Changing an antibody Fv against a phage protein, one mutant at a time

Our target is a phage protein, perhaps one domain of it, and our binder is an antibody Fv, a heavy-chain and a light-chain variable domain. Everything you hear, structures and outcomes alike, comes from computer prediction at the binding interface; nothing here is measured, and whether any design truly binds is unknown.

Target sequence: MQLTIKNKDLNTLYRVLDKIKITNMRANRGRAKLLAKVVDKINEYAKDETDLIDMYAAKDKDDKFVIDEHKNIKLADPAKLDELNDLLNELADEEIVIKGGEYSKRFIDFLNFLEECEDEFTSSEIILIDNILEQFEESKKGE
Starting design: VH: EVQLVQSGAEVKKPGASVKVSCKASGFDFSELFMHWVRQRPGQGLEWIGWILIKVGLEMFDPKFQGKARITVDASISTAYLELSRLRSDDTAVYYCSRFELDYWGQGTLVTVSS VL: AVVMTQTPLSLPVTLGQPASISCKSSQSQIKSSWLNEFNWFQQRPGQSPKRLIYLISDRDSGVPDRFSGSGSGTDFTLKISRVEAEDLGVYYCWQGNIPSQTFGQGTKLEIK

The two are predicted to dock like this:
Amino acid sequence: MQLTIKNKDLNTLYRVLDKIKITNMRANRGRAKLLAKVVDKINEYAKDETDLIDMYAAKDKDDKFVIDEHKNIKLADPAKLDELNDLLNELADEEIVIKGGEYSKRFIDFLNFLEECEDEFTSSEIILIDNILEQFEESKKGE
Amino acid sequence: EVQLVQSGAEVKKPGASVKVSCKASGFDFSELFMHWVRQRPGQGLEWIGWILIKVGLEMFDPKFQGKARITVDASISTAYLELSRLRSDDTAVYYCSRFELDYWGQGTLVTVSS
Amino acid sequence: AVVMTQTPLSLPVTLGQPASISCKSSQSQIKSSWLNEFNWFQQRPGQSPKRLIYLISDRDSGVPDRFSGSGSGTDFTLKISRVEAEDLGVYYCWQGNIPSQTFGQGTKLEIK
């Protein structure tokens, strides 16, 4: 079992997994293992974004970012702002894969719980959940 | 449940350093951001900086660069804020908070006076 | 990175009446994907700050439905439909981006 998620949606997925309360032990273990993998992806995304900004940022003599009076990071070459923003947007839209591996049965237990979940979710959370459940339904068809 | 428990109040002289601790429980400490925020007497909240715990990458507001350091000891789920060269206007309550500032410590009063 | 401007800085109210707090952010040149990380915080006297609203309009668990957040772009609003005594305190807007975070100046909600 695996899920494909955009980097920009990872925070929303974290909030969904963090807020859901499950008494079924198998489903809750699936939730907890999925949450741990989401956190790993959040850390990777944050580092990748910071590394991109670091490549373009002006540095002082102590190798620290130069910050202007508006709390913006100065670019070493201001003409490259659009280039940096294009790369940041590409990174945000990048699809990452979360694989269940040895926990795939527990992920399925959680996803079956999520199909019947009656918890309150925000609009952005519902959209993300719907996407995840569509992927789950497609995985059931894929023999 | 998520809890952030900070070390006790400190009294320091100008020029000294202080190290405030923030012990986390109820979540996997090593996998999230930790923030430090201060509030001087009668004033608003000022963001100091954050650390991306797993990679040890720290970022600060410009007024705290070179003055603050954020470190972690993952074995005891504890983050630290160290401030150097303290001045009287560093007198404040210092808060830790996680990720998107969803949970806050109780605050640590640091008083800097001669 | 942004500059956050809150208005008003002091808001005297009558209990049972509505209140509205505005926050305006400057536009960041570096367009982090986290630009929609806009939150409101409540700080009651003598307490730590508490997150009230996240993602512009989403209430945290246990926050009464008399609180609502709205806004887009650079303009955001927190509304309290009927102020109660427990709502008194200071309210902060906040915008969080990698690499920087910014609080507004705060709005003190107090009895007329």
């Amino acid at each position: 079992m695996q899920l494909t998620i955009k980097n920009k949606d990872l925070n929303t997925l974290y909030r969904v997994l963090d807020k859901i309360k499950i008494t079924n032990m198998r489903a809750n273990r699936g939730r907890a293992k999925l949450l741990a993998k989401v956190v790993d992806k959040i850390n990777e995304y944050a580092k990748d974004e910071t590394d991109l900004i670091d490549m373009y940022a002006a540095k002082d003599k102590d190798d620290k970012f130069v910050i202007d009076e508006h709390k913006n990071i100065k670019l070493a070459d201001p003409a490259k702002l659009d280039e940096l923003n294009d790369l940041l947007n590409e990174l945000a839209d990048e699809e990452i894969v979360i694989k269940g591996g040895e926990y795939s049965k527990r992920f399925i237990d959680f996803l079956n719980f999520l199909e019947e979940c009656e918890d309150e979710f925000t609009s952005s959370e519902i959209i993300l959940i719907d996407n995840i459940l569509e992927q789950f339904e497609e995985s059931k068809k894929g023999e | 449940e998520v809890q952030l428990v900070q070390s006790g109040a400190e009294v320091k002289k100008p020029g000294a350093s202080v190290k405030v601790s923030c012990k986390a429980s109820g979540f996997d400490f090593s996998e999230l951001f930790m923030h430090w925020v201060r509030q001087r007497p009668g004033q608003g909240l000022e963001w100091i900086g954050w650390i991306l715990i797993k990679v040890g990458l720290e970022m600060f507001d410009p007024k705290f660069q070179g003055k603050a350091r954020i470190t972690v000891d993952a074995s005891i789920s504890t983050a630290y804020l160290e401030l150097s060269r303290l001045r009287s206007d560093d007198t404040a309550v210092y808060y830790c908070s996680r990720f998107e500032l969803d949970y806050w410590g109780q605050g640590t009063l640091v008083t800097v006076s001669s | 990175a942004v500059v956050m401007t809150q208005t008003p800085l002091s808001l005297p109210v009558t209990l049972g009446q509505p209140a509205s707090i505005s926050c305006k952010s400057s536009q960041s040149q570096i367009k982090s994907s986290w630009l929609n990380e806009f939150n409101w915080f409540q700080q009651r006297p003598g307490q730590s700050p508490k997150r009230l609203i996240y993602l512009i309009s989403d209430r945290d668990s246990g926050v009464p439905d008399r609180f609502s957040g709205s806004g887009s772009g650079t303009d955001f609003t927190l509304k309290i439909s009927r102020v109660e005594a427990e709502d008194l305190g200071v309210y902060y807007c906040w915008q969080g981006n990698i690499p920087s975070q910014t609080f507004g100046q705060g709005t003190k909600l107090e009895i007329k």

Residues are numbered straight along each chain. In the starting model, the binder sits mostly on target helices. Heavy-chain CDR-H1 and CDR-H2 lie over a stretch from Val39 to Thr50, where heavy-chain Lys54 forms a salt bridge with target Asp40. Heavy-chain CDR-H3 reaches target Asn11, Tyr14, Arg15 and Asp18. Light-chain CDR-L1 covers target Glu49, Ile53, Leu84 and Asn85, and CDR-L3 meets target Ala46 and Ile73. Each mutant is compared with the parent sequence, meaning the best design so far.

1. Logged: light-chain isoleucine in place of Ser33, with light-chain arginine in place of Ile98. Predicted affinity for the target: about the same, so the parent sequence stays. Ser33, in CDR-L1, hydrogen-bonds to target Tyr45. Isoleucine gives that up, packs against target Lys8 and Ala92, and forms a backbone hydrogen bond to target Glu49. In CDR-L3, residue 98 moves from target Ala46 to target Lys71. The new packing may offset the lost hydrogen bond.

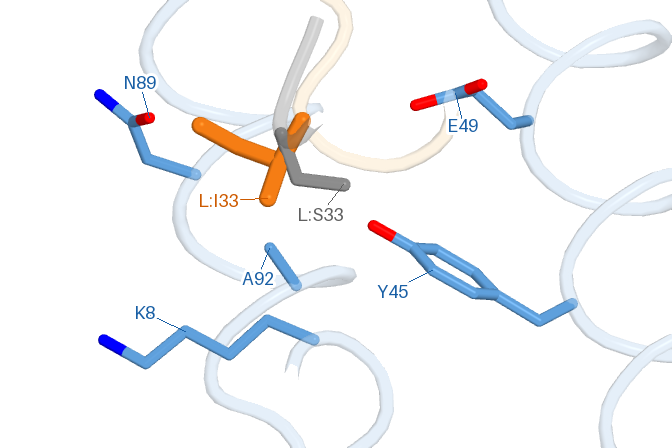
Light-chain isoleucine in place of Ser33, near target Lys8, Tyr45, Glu49, Asn89 and Ala92; the old side chain is gray, the new one orange and the target blue. Dashes in these pictures mark polar contacts in a single prediction; the text counts only contacts that most of the models share.

2. Heavy-chain phenylalanine in place of Arg98, together with light-chain histidine in place of Ser32, seems to diminish predicted affinity. The parent sequence stays. Arg98, in CDR-H3, hydrogen-bonds to target Tyr14 and forms a salt bridge with target Asp18; phenylalanine holds no steady contact. In CDR-L1, His32 keeps the hydrogen bond to target Glu49 and adds contacts with Tyr45 and Ala92. The likelier weak point is residue 98, since phenylalanine has no charge to offer Asp18.

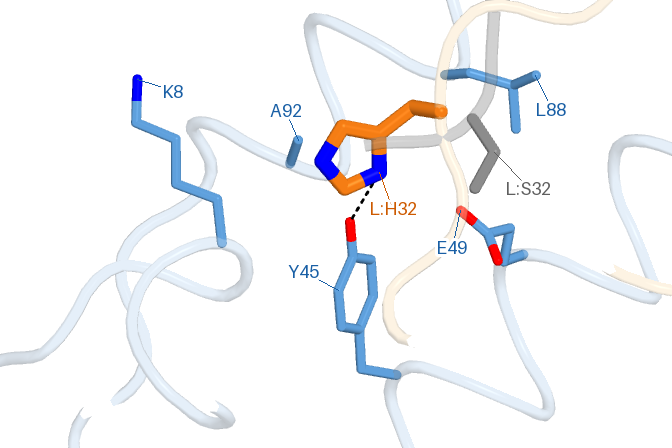
Light-chain histidine in place of Ser32, with target Lys8, Tyr45, Glu49, Leu88 and Ala92.

3. In the variant with heavy-chain phenylalanine in place of Leu52 and light-chain aspartate in place of Ser33, recognition of the target is predicted to be far poorer than in the parent sequence, which stays. Leu52, in CDR-H2, packs on target Asn43, Ala46 and Lys47, while Ser33 hydrogen-bonds to target Tyr45. The mutant's model settles on no trustworthy placement, so there are no new contacts to read. Phenylalanine's extra bulk may crowd the site, but the two replacements can't be separated.

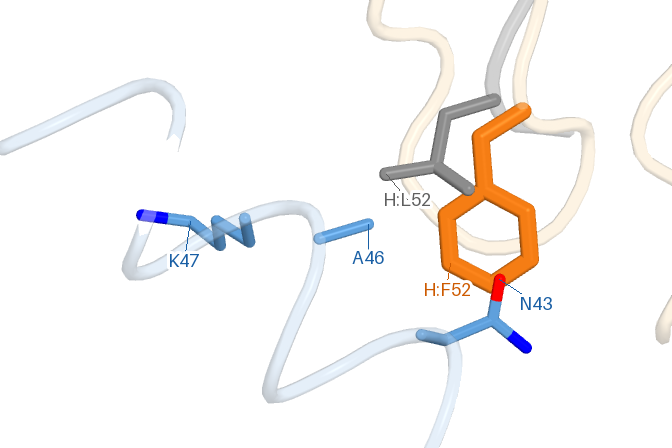
Heavy-chain phenylalanine in place of Leu52, laid onto the earlier design's pose, with target Asn43, Ala46 and Lys47.

4. Logged: heavy-chain isoleucine in place of Arg98, with light-chain aspartate in place of Ser33. Predicted affinity for the target: much worsened. The parent sequence stays. Again the model finds no dependable pose. Arg98 has its salt bridge with target Asp18 to lose, and isoleucine, being uncharged, cannot replace it. Aspartate at light-chain 33 would also sit in a neighborhood that includes target Glu49, so either replacement may contribute.

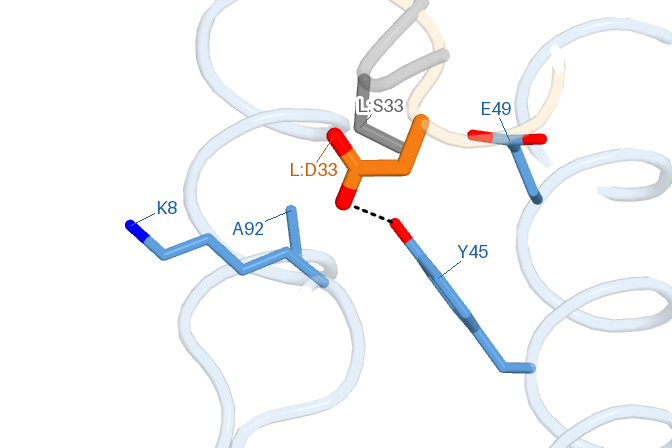
Light-chain aspartate in place of Ser33, with target Lys8, Tyr45, Glu49 and Ala92.

5. Light-chain alanine in place of Lys31, together with light-chain glycine in place of Ser32, seems to leave predicted affinity roughly intact. The parent sequence stays. Both residues are in CDR-L1. Lys31 uses its backbone to hydrogen-bond to target Asn85, and alanine keeps that bond, which may be why it is tolerated. Glycine has no side chain to hydrogen-bond to target Glu49 and only grazes it. Elsewhere, heavy-chain Arg98 loses its hydrogen bond to target Tyr14, while light-chain Trp34 gains packing on target Ile42.

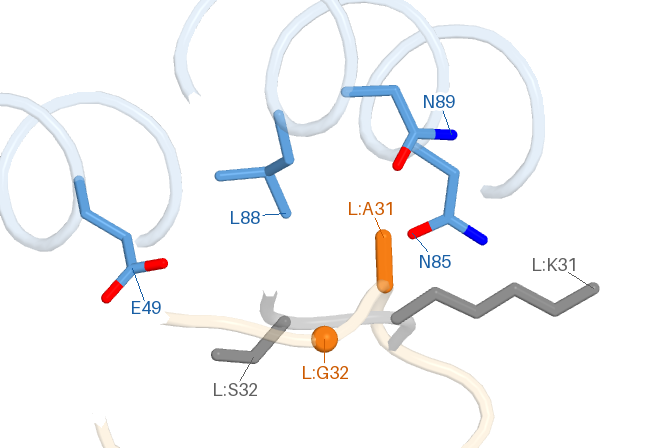
Light-chain alanine in place of Lys31 and glycine in place of Ser32, with target Glu49, Asn85, Leu88 and Asn89.

6. In the variant with heavy-chain arginine in place of Glu31 and light-chain tyrosine in place of Glu37, predicted recognition of the target is about equal to that of the parent sequence, which stays. Glu31, in CDR-H1, sits beside target Asp40, like charge near like. Arginine turns this into a salt bridge and keeps the packing on target Val39. But in CDR-L1, Glu37 gives up its own salt bridge with target Arg15, and tyrosine packs on target Asn11 instead. One salt bridge gained and one lost may roughly cancel.

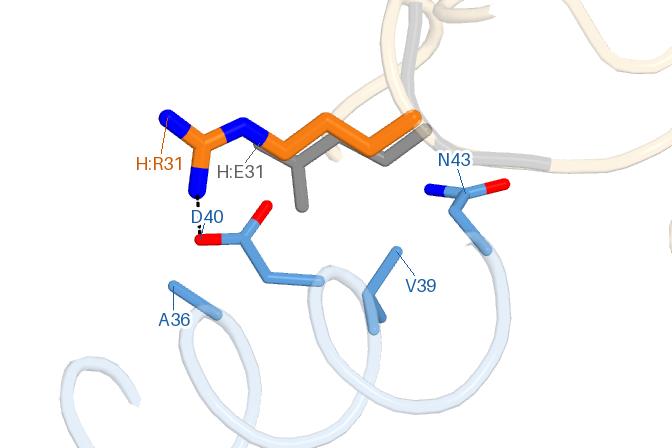
Heavy-chain arginine in place of Glu31, with target Ala36, Val39, Asp40 and Asn43.

7. Logged: light-chain leucine in place of Gln29, with light-chain phenylalanine in place of Leu35. Predicted affinity for the target: improved. This mutant becomes the parent sequence. In CDR-L1, residue 29 keeps its backbone hydrogen bond to target Asn85 and its packing on target Leu81; leucine adds a backbone hydrogen bond to, and packing on, target Asn72. Phe35 makes only light contact with target Ala46, Glu49 and Thr50. Leucine's nonpolar side chain plausibly suits Leu81, though the pair shares the credit.

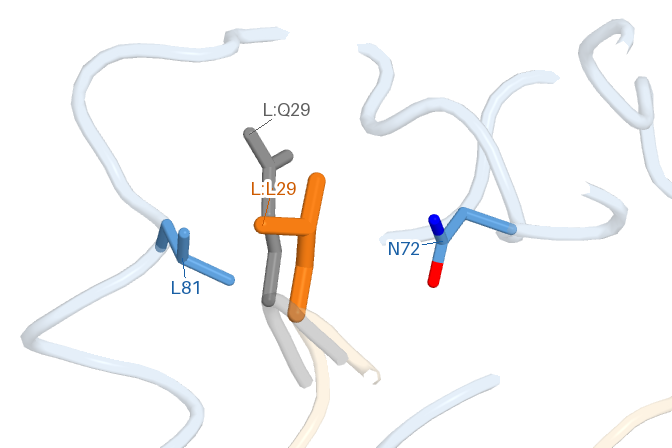
Light-chain leucine in place of Gln29, with target Asn72 and Leu81.

8. Heavy-chain asparagine in place of Ser30, together with light-chain threonine in place of Asp58, seems to diminish predicted affinity. The parent sequence stays. Asn30, in CDR-H1, gains only faint contact with target Val39 and Asn43. Thr58, in CDR-L2, still packs on target Thr122, as aspartate does. The visible losses are elsewhere, including a hydrogen bond from light-chain Tyr54 to target Glu125. The contacts don't show which replacement is responsible.

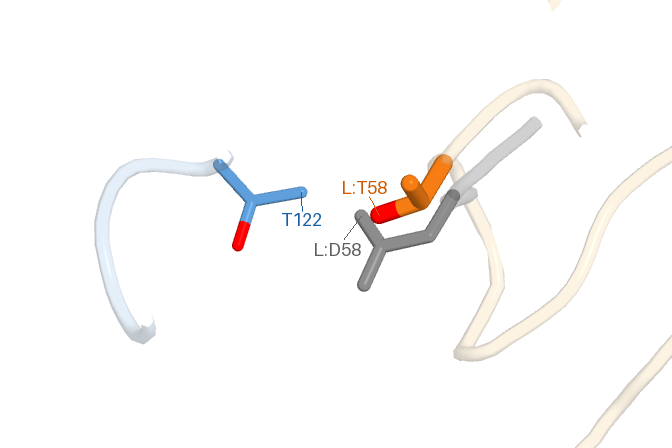
Light-chain threonine in place of Asp58, with target Thr122.

9. In the variant with light-chain glycine in place of Trp34 and light-chain aspartate in place of Ser100, recognition of the target is predicted to be far poorer than in the parent sequence, which stays. Trp34, in CDR-L1, packs on target Asn11, Ile42, Tyr45, Ala46 and Glu49. Ser100, in CDR-L3, merely brushes target Lys71. No reliable pose emerges for the mutant. Glycine has no side chain to fill tryptophan's place, which probably matters, though aspartate's share is unknown.

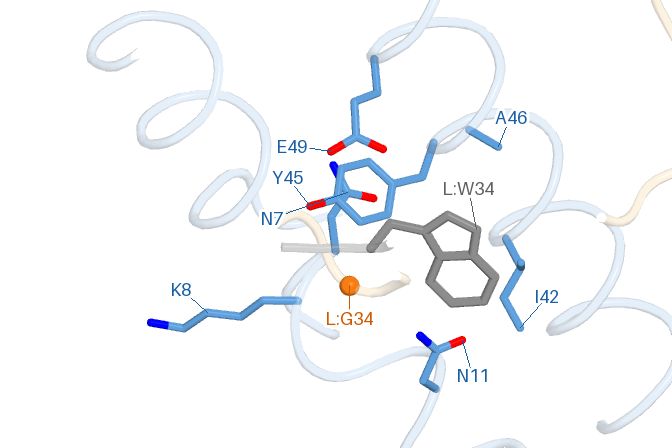
Light-chain glycine in place of Trp34, with target Asn7, Lys8, Asn11, Ile42, Tyr45, Ala46 and Glu49.

10. Logged: light-chain asparagine in place of Ser28, with light-chain phenylalanine in place of Trp34. Predicted affinity for the target: greatly improved. This mutant becomes the parent sequence. Phe34 keeps the packing on target Ile42, Tyr45 and Ala46, drops Asn11, and gains a backbone hydrogen bond to target Glu49. Asn28, also in CDR-L1, grazes target Asn72 just as serine does. A smaller aromatic ring may fit this pocket better, but the replacements were tried only together.

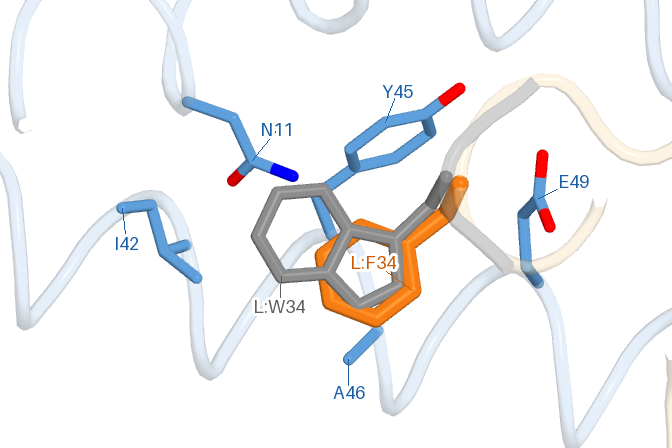
Light-chain phenylalanine in place of Trp34, with target Asn11, Ile42, Tyr45, Ala46 and Glu49.

11. Light-chain asparagine in place of Asp58, together with light-chain valine in place of Ile98, seems to diminish predicted affinity. The parent sequence stays. Asp58 packs on target Thr122 and hydrogen-bonds to target Ser124; asparagine keeps only the packing. Val98 touches the same target residues as isoleucine, Ile53 and Ile73, but is smaller and may fill the space less well. Packing of heavy-chain Leu52 on target Asn43 is also lost.

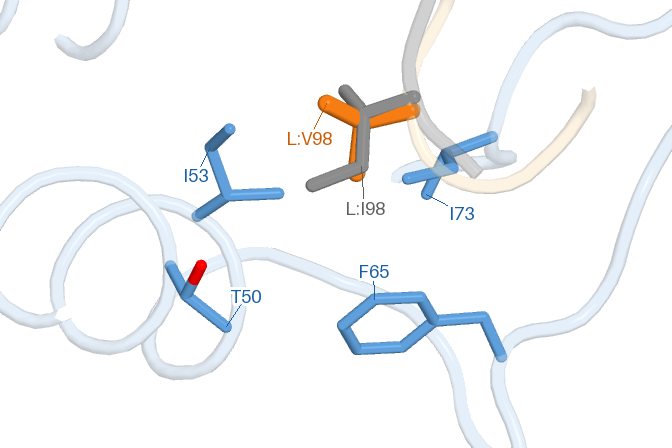
Light-chain valine in place of Ile98, with target Thr50, Ile53, Phe65 and Ile73.

12. In the variant with heavy-chain asparagine in place of Phe99 and light-chain glutamate in place of Ser100, recognition of the target is predicted to be far poorer than in the parent sequence, which stays. Phe99, in CDR-H3, packs on target Tyr14 and Ile42. Asparagine hydrogen-bonds to Tyr14 but loses Ile42, a nonpolar neighbor that a polar side chain suits poorly. Glu100 does pack on target Lys71, and its effect can't be isolated.

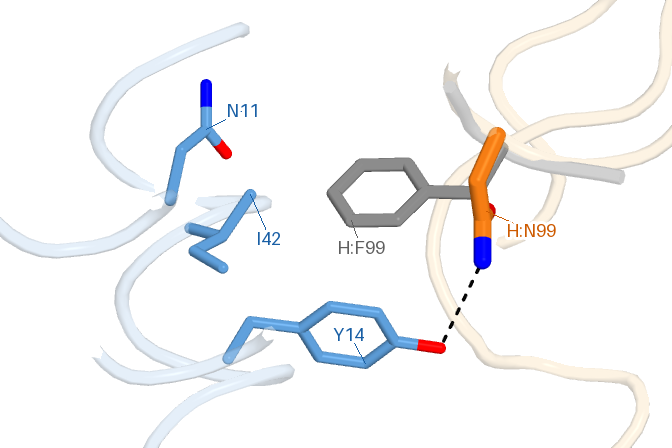
Heavy-chain asparagine in place of Phe99, with target Asn11, Tyr14 and Ile42.

13. Logged: light-chain aspartate in place of Asn97, with light-chain valine in place of Ile98. Predicted affinity for the target: worsened. The parent sequence stays. In CDR-L3, the side chain of Asn97 hydrogen-bonds to the backbone of target Lys71; aspartate loses that and only skims target Asn72. Val98 again holds target Ile53 and Ile73. Heavy-chain Asp61 also loses its salt bridge with Lys71. These lost polar contacts probably contribute.

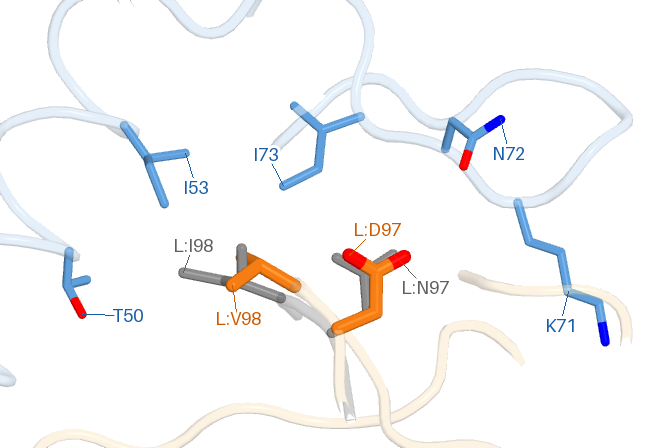
Light-chain valine in place of Ile98 and aspartate in place of Asn97, with target Thr50, Ile53, Lys71, Asn72 and Ile73.

14. Light-chain lysine in place of Ser32, together with light-chain methionine in place of Ile98, seems to diminish predicted affinity. The parent sequence stays. Ser32 hydrogen-bonds to target Glu49. Lysine instead packs on target Asn89 and lies near target Lys8, where two positive charges should repel. Met98 keeps target Ile53 and Ile73 and adds Thr50, so its contacts alone don't mark it as the problem.

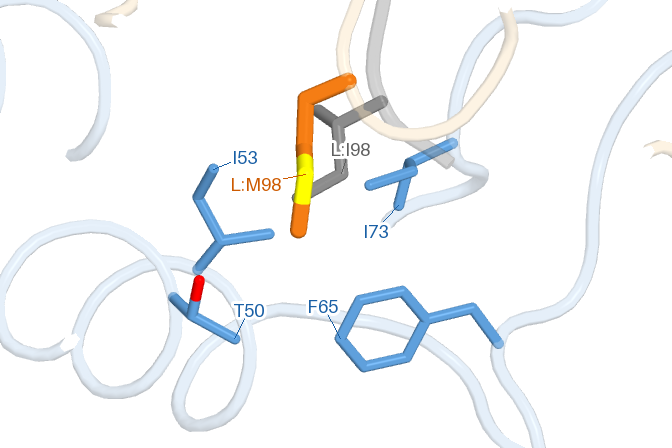
Light-chain methionine in place of Ile98, with target Thr50, Ile53, Phe65 and Ile73.

15. In the variant with heavy-chain valine in place of Phe29 and light-chain proline in place of Ser33, recognition of the target is predicted to be improved over the parent sequence. This mutant takes its place. Residue 29, in CDR-H1, has no steady target contact before or after. At light-chain 33, serine's backbone hydrogen bond to target Glu49 goes, and proline packs on target Leu88 and Ala92. Nonpolar meeting nonpolar may favor it, but valine's part is untested alone.

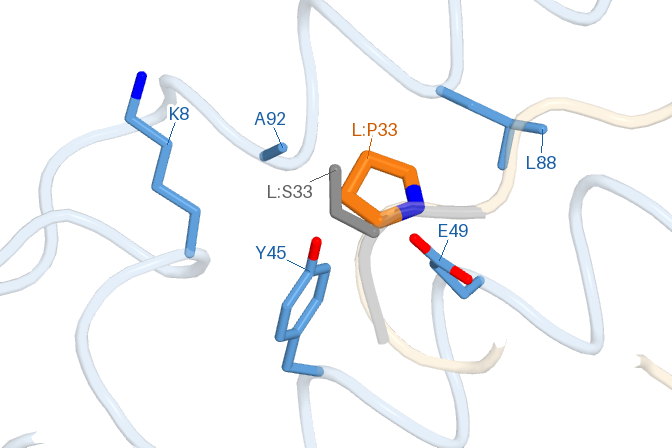
Light-chain proline in place of Ser33, with target Lys8, Tyr45, Glu49, Leu88 and Ala92.

16. Logged: heavy-chain valine in place of Arg98, with light-chain tyrosine in place of Lys31. Predicted affinity for the target: much worsened. The parent sequence stays. Arg98 stands to lose its hydrogen bond to target Tyr14 and its salt bridge with target Asp18, and uncharged valine can't restore the latter. Lys31 contacts target Asn85, partly through its backbone. The model gives no believable pose, so tyrosine's effect stays unclear.

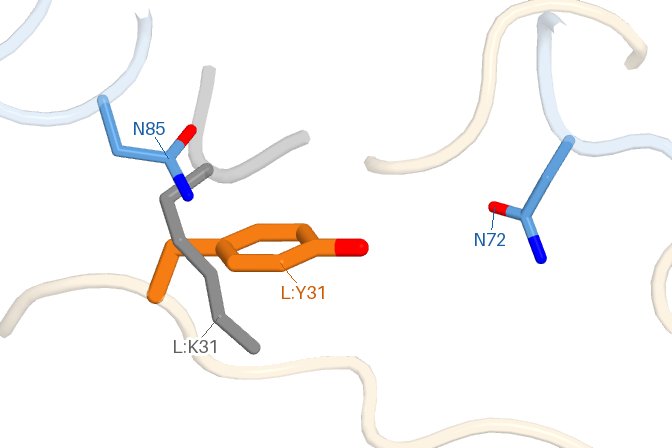
Light-chain tyrosine in place of Lys31, laid onto the earlier design's pose, with target Asn72 and Asn85.

17. Heavy-chain serine in place of Met59, together with light-chain histidine in place of Arg59, seems to leave predicted affinity about intact. The parent sequence stays. Met59, in CDR-H2, packs on target Phe65, and the small serine doesn't reach it. Light-chain residue 59, in CDR-L2, has no steady contact either way. The methionine contact may therefore count for little.

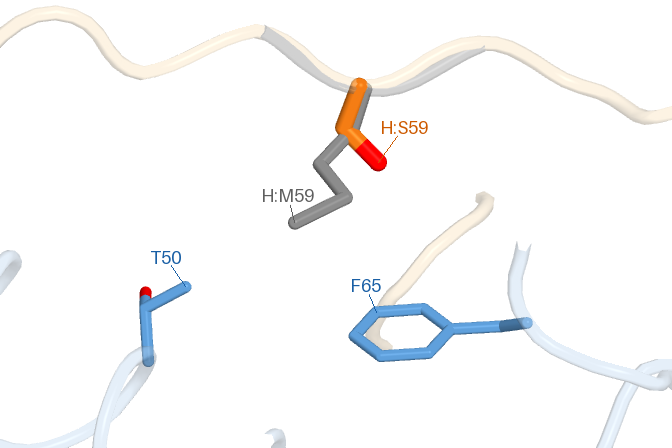
Heavy-chain serine in place of Met59, with target Thr50 and Phe65.

So the best design overall is the mutant from paragraph 15, predicted to be far better than the start. It carries heavy-chain Val29 and light-chain Asn28, Leu29, Pro33, Phe34 and Phe35.

Final design: VH: EVQLVQSGAEVKKPGASVKVSCKASGFDVSELFMHWVRQRPGQGLEWIGWILIKVGLEMFDPKFQGKARITVDASISTAYLELSRLRSDDTAVYYCSRFELDYWGQGTLVTVSS VL: AVVMTQTPLSLPVTLGQPASISCKSSQNLIKSPFFNEFNWFQQRPGQSPKRLIYLISDRDSGVPDRFSGSGSGTDFTLKISRVEAEDLGVYYCWQGNIPSQTFGQGTKLEIK

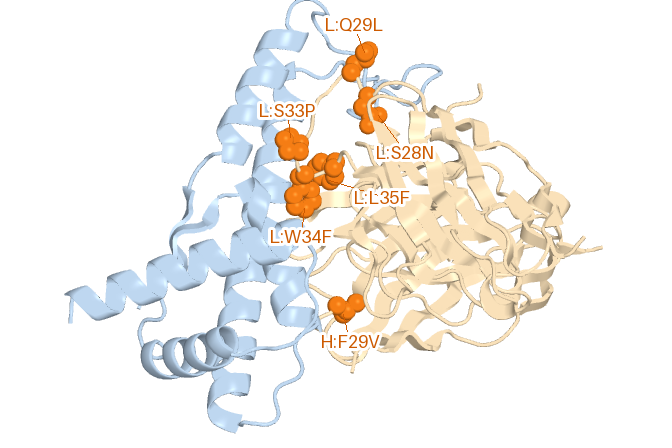
The whole final complex, with the target pale blue, the binder pale orange, and the side chains that differ from the start shown as orange spheres.

What does this target want from a binder? The predictions favor a positive charge at heavy-chain 98, facing target Asp18: phenylalanine, isoleucine and valine all fared worse there, though always with a partner replacement. They favor an aromatic side chain at heavy-chain 99, against target Tyr14 and Ile42. At light-chain 34 they favor phenylalanine, with glycine one to avoid.

At light-chain 29, leucine looks suitable beside target Asn72. At light-chain 33, nonpolar side chains are tolerated or favored, while aspartate appears only in mutants that fail badly. Light-chain 32 accepts small residues; lysine near target Lys8 is best avoided. Light-chain 98 seems to prefer isoleucine, since valine and methionine came with losses, yet arginine broke even in the starting background. Keeping light-chain Asp58 and Asn97 looks prudent, as does leaving Ser100 free of acidic replacements, though the contacts don't explain that last one. Heavy-chain 31 and 59 look more forgiving. Nearly all of this rests on paired replacements, so treat each lesson as a lead to test singly.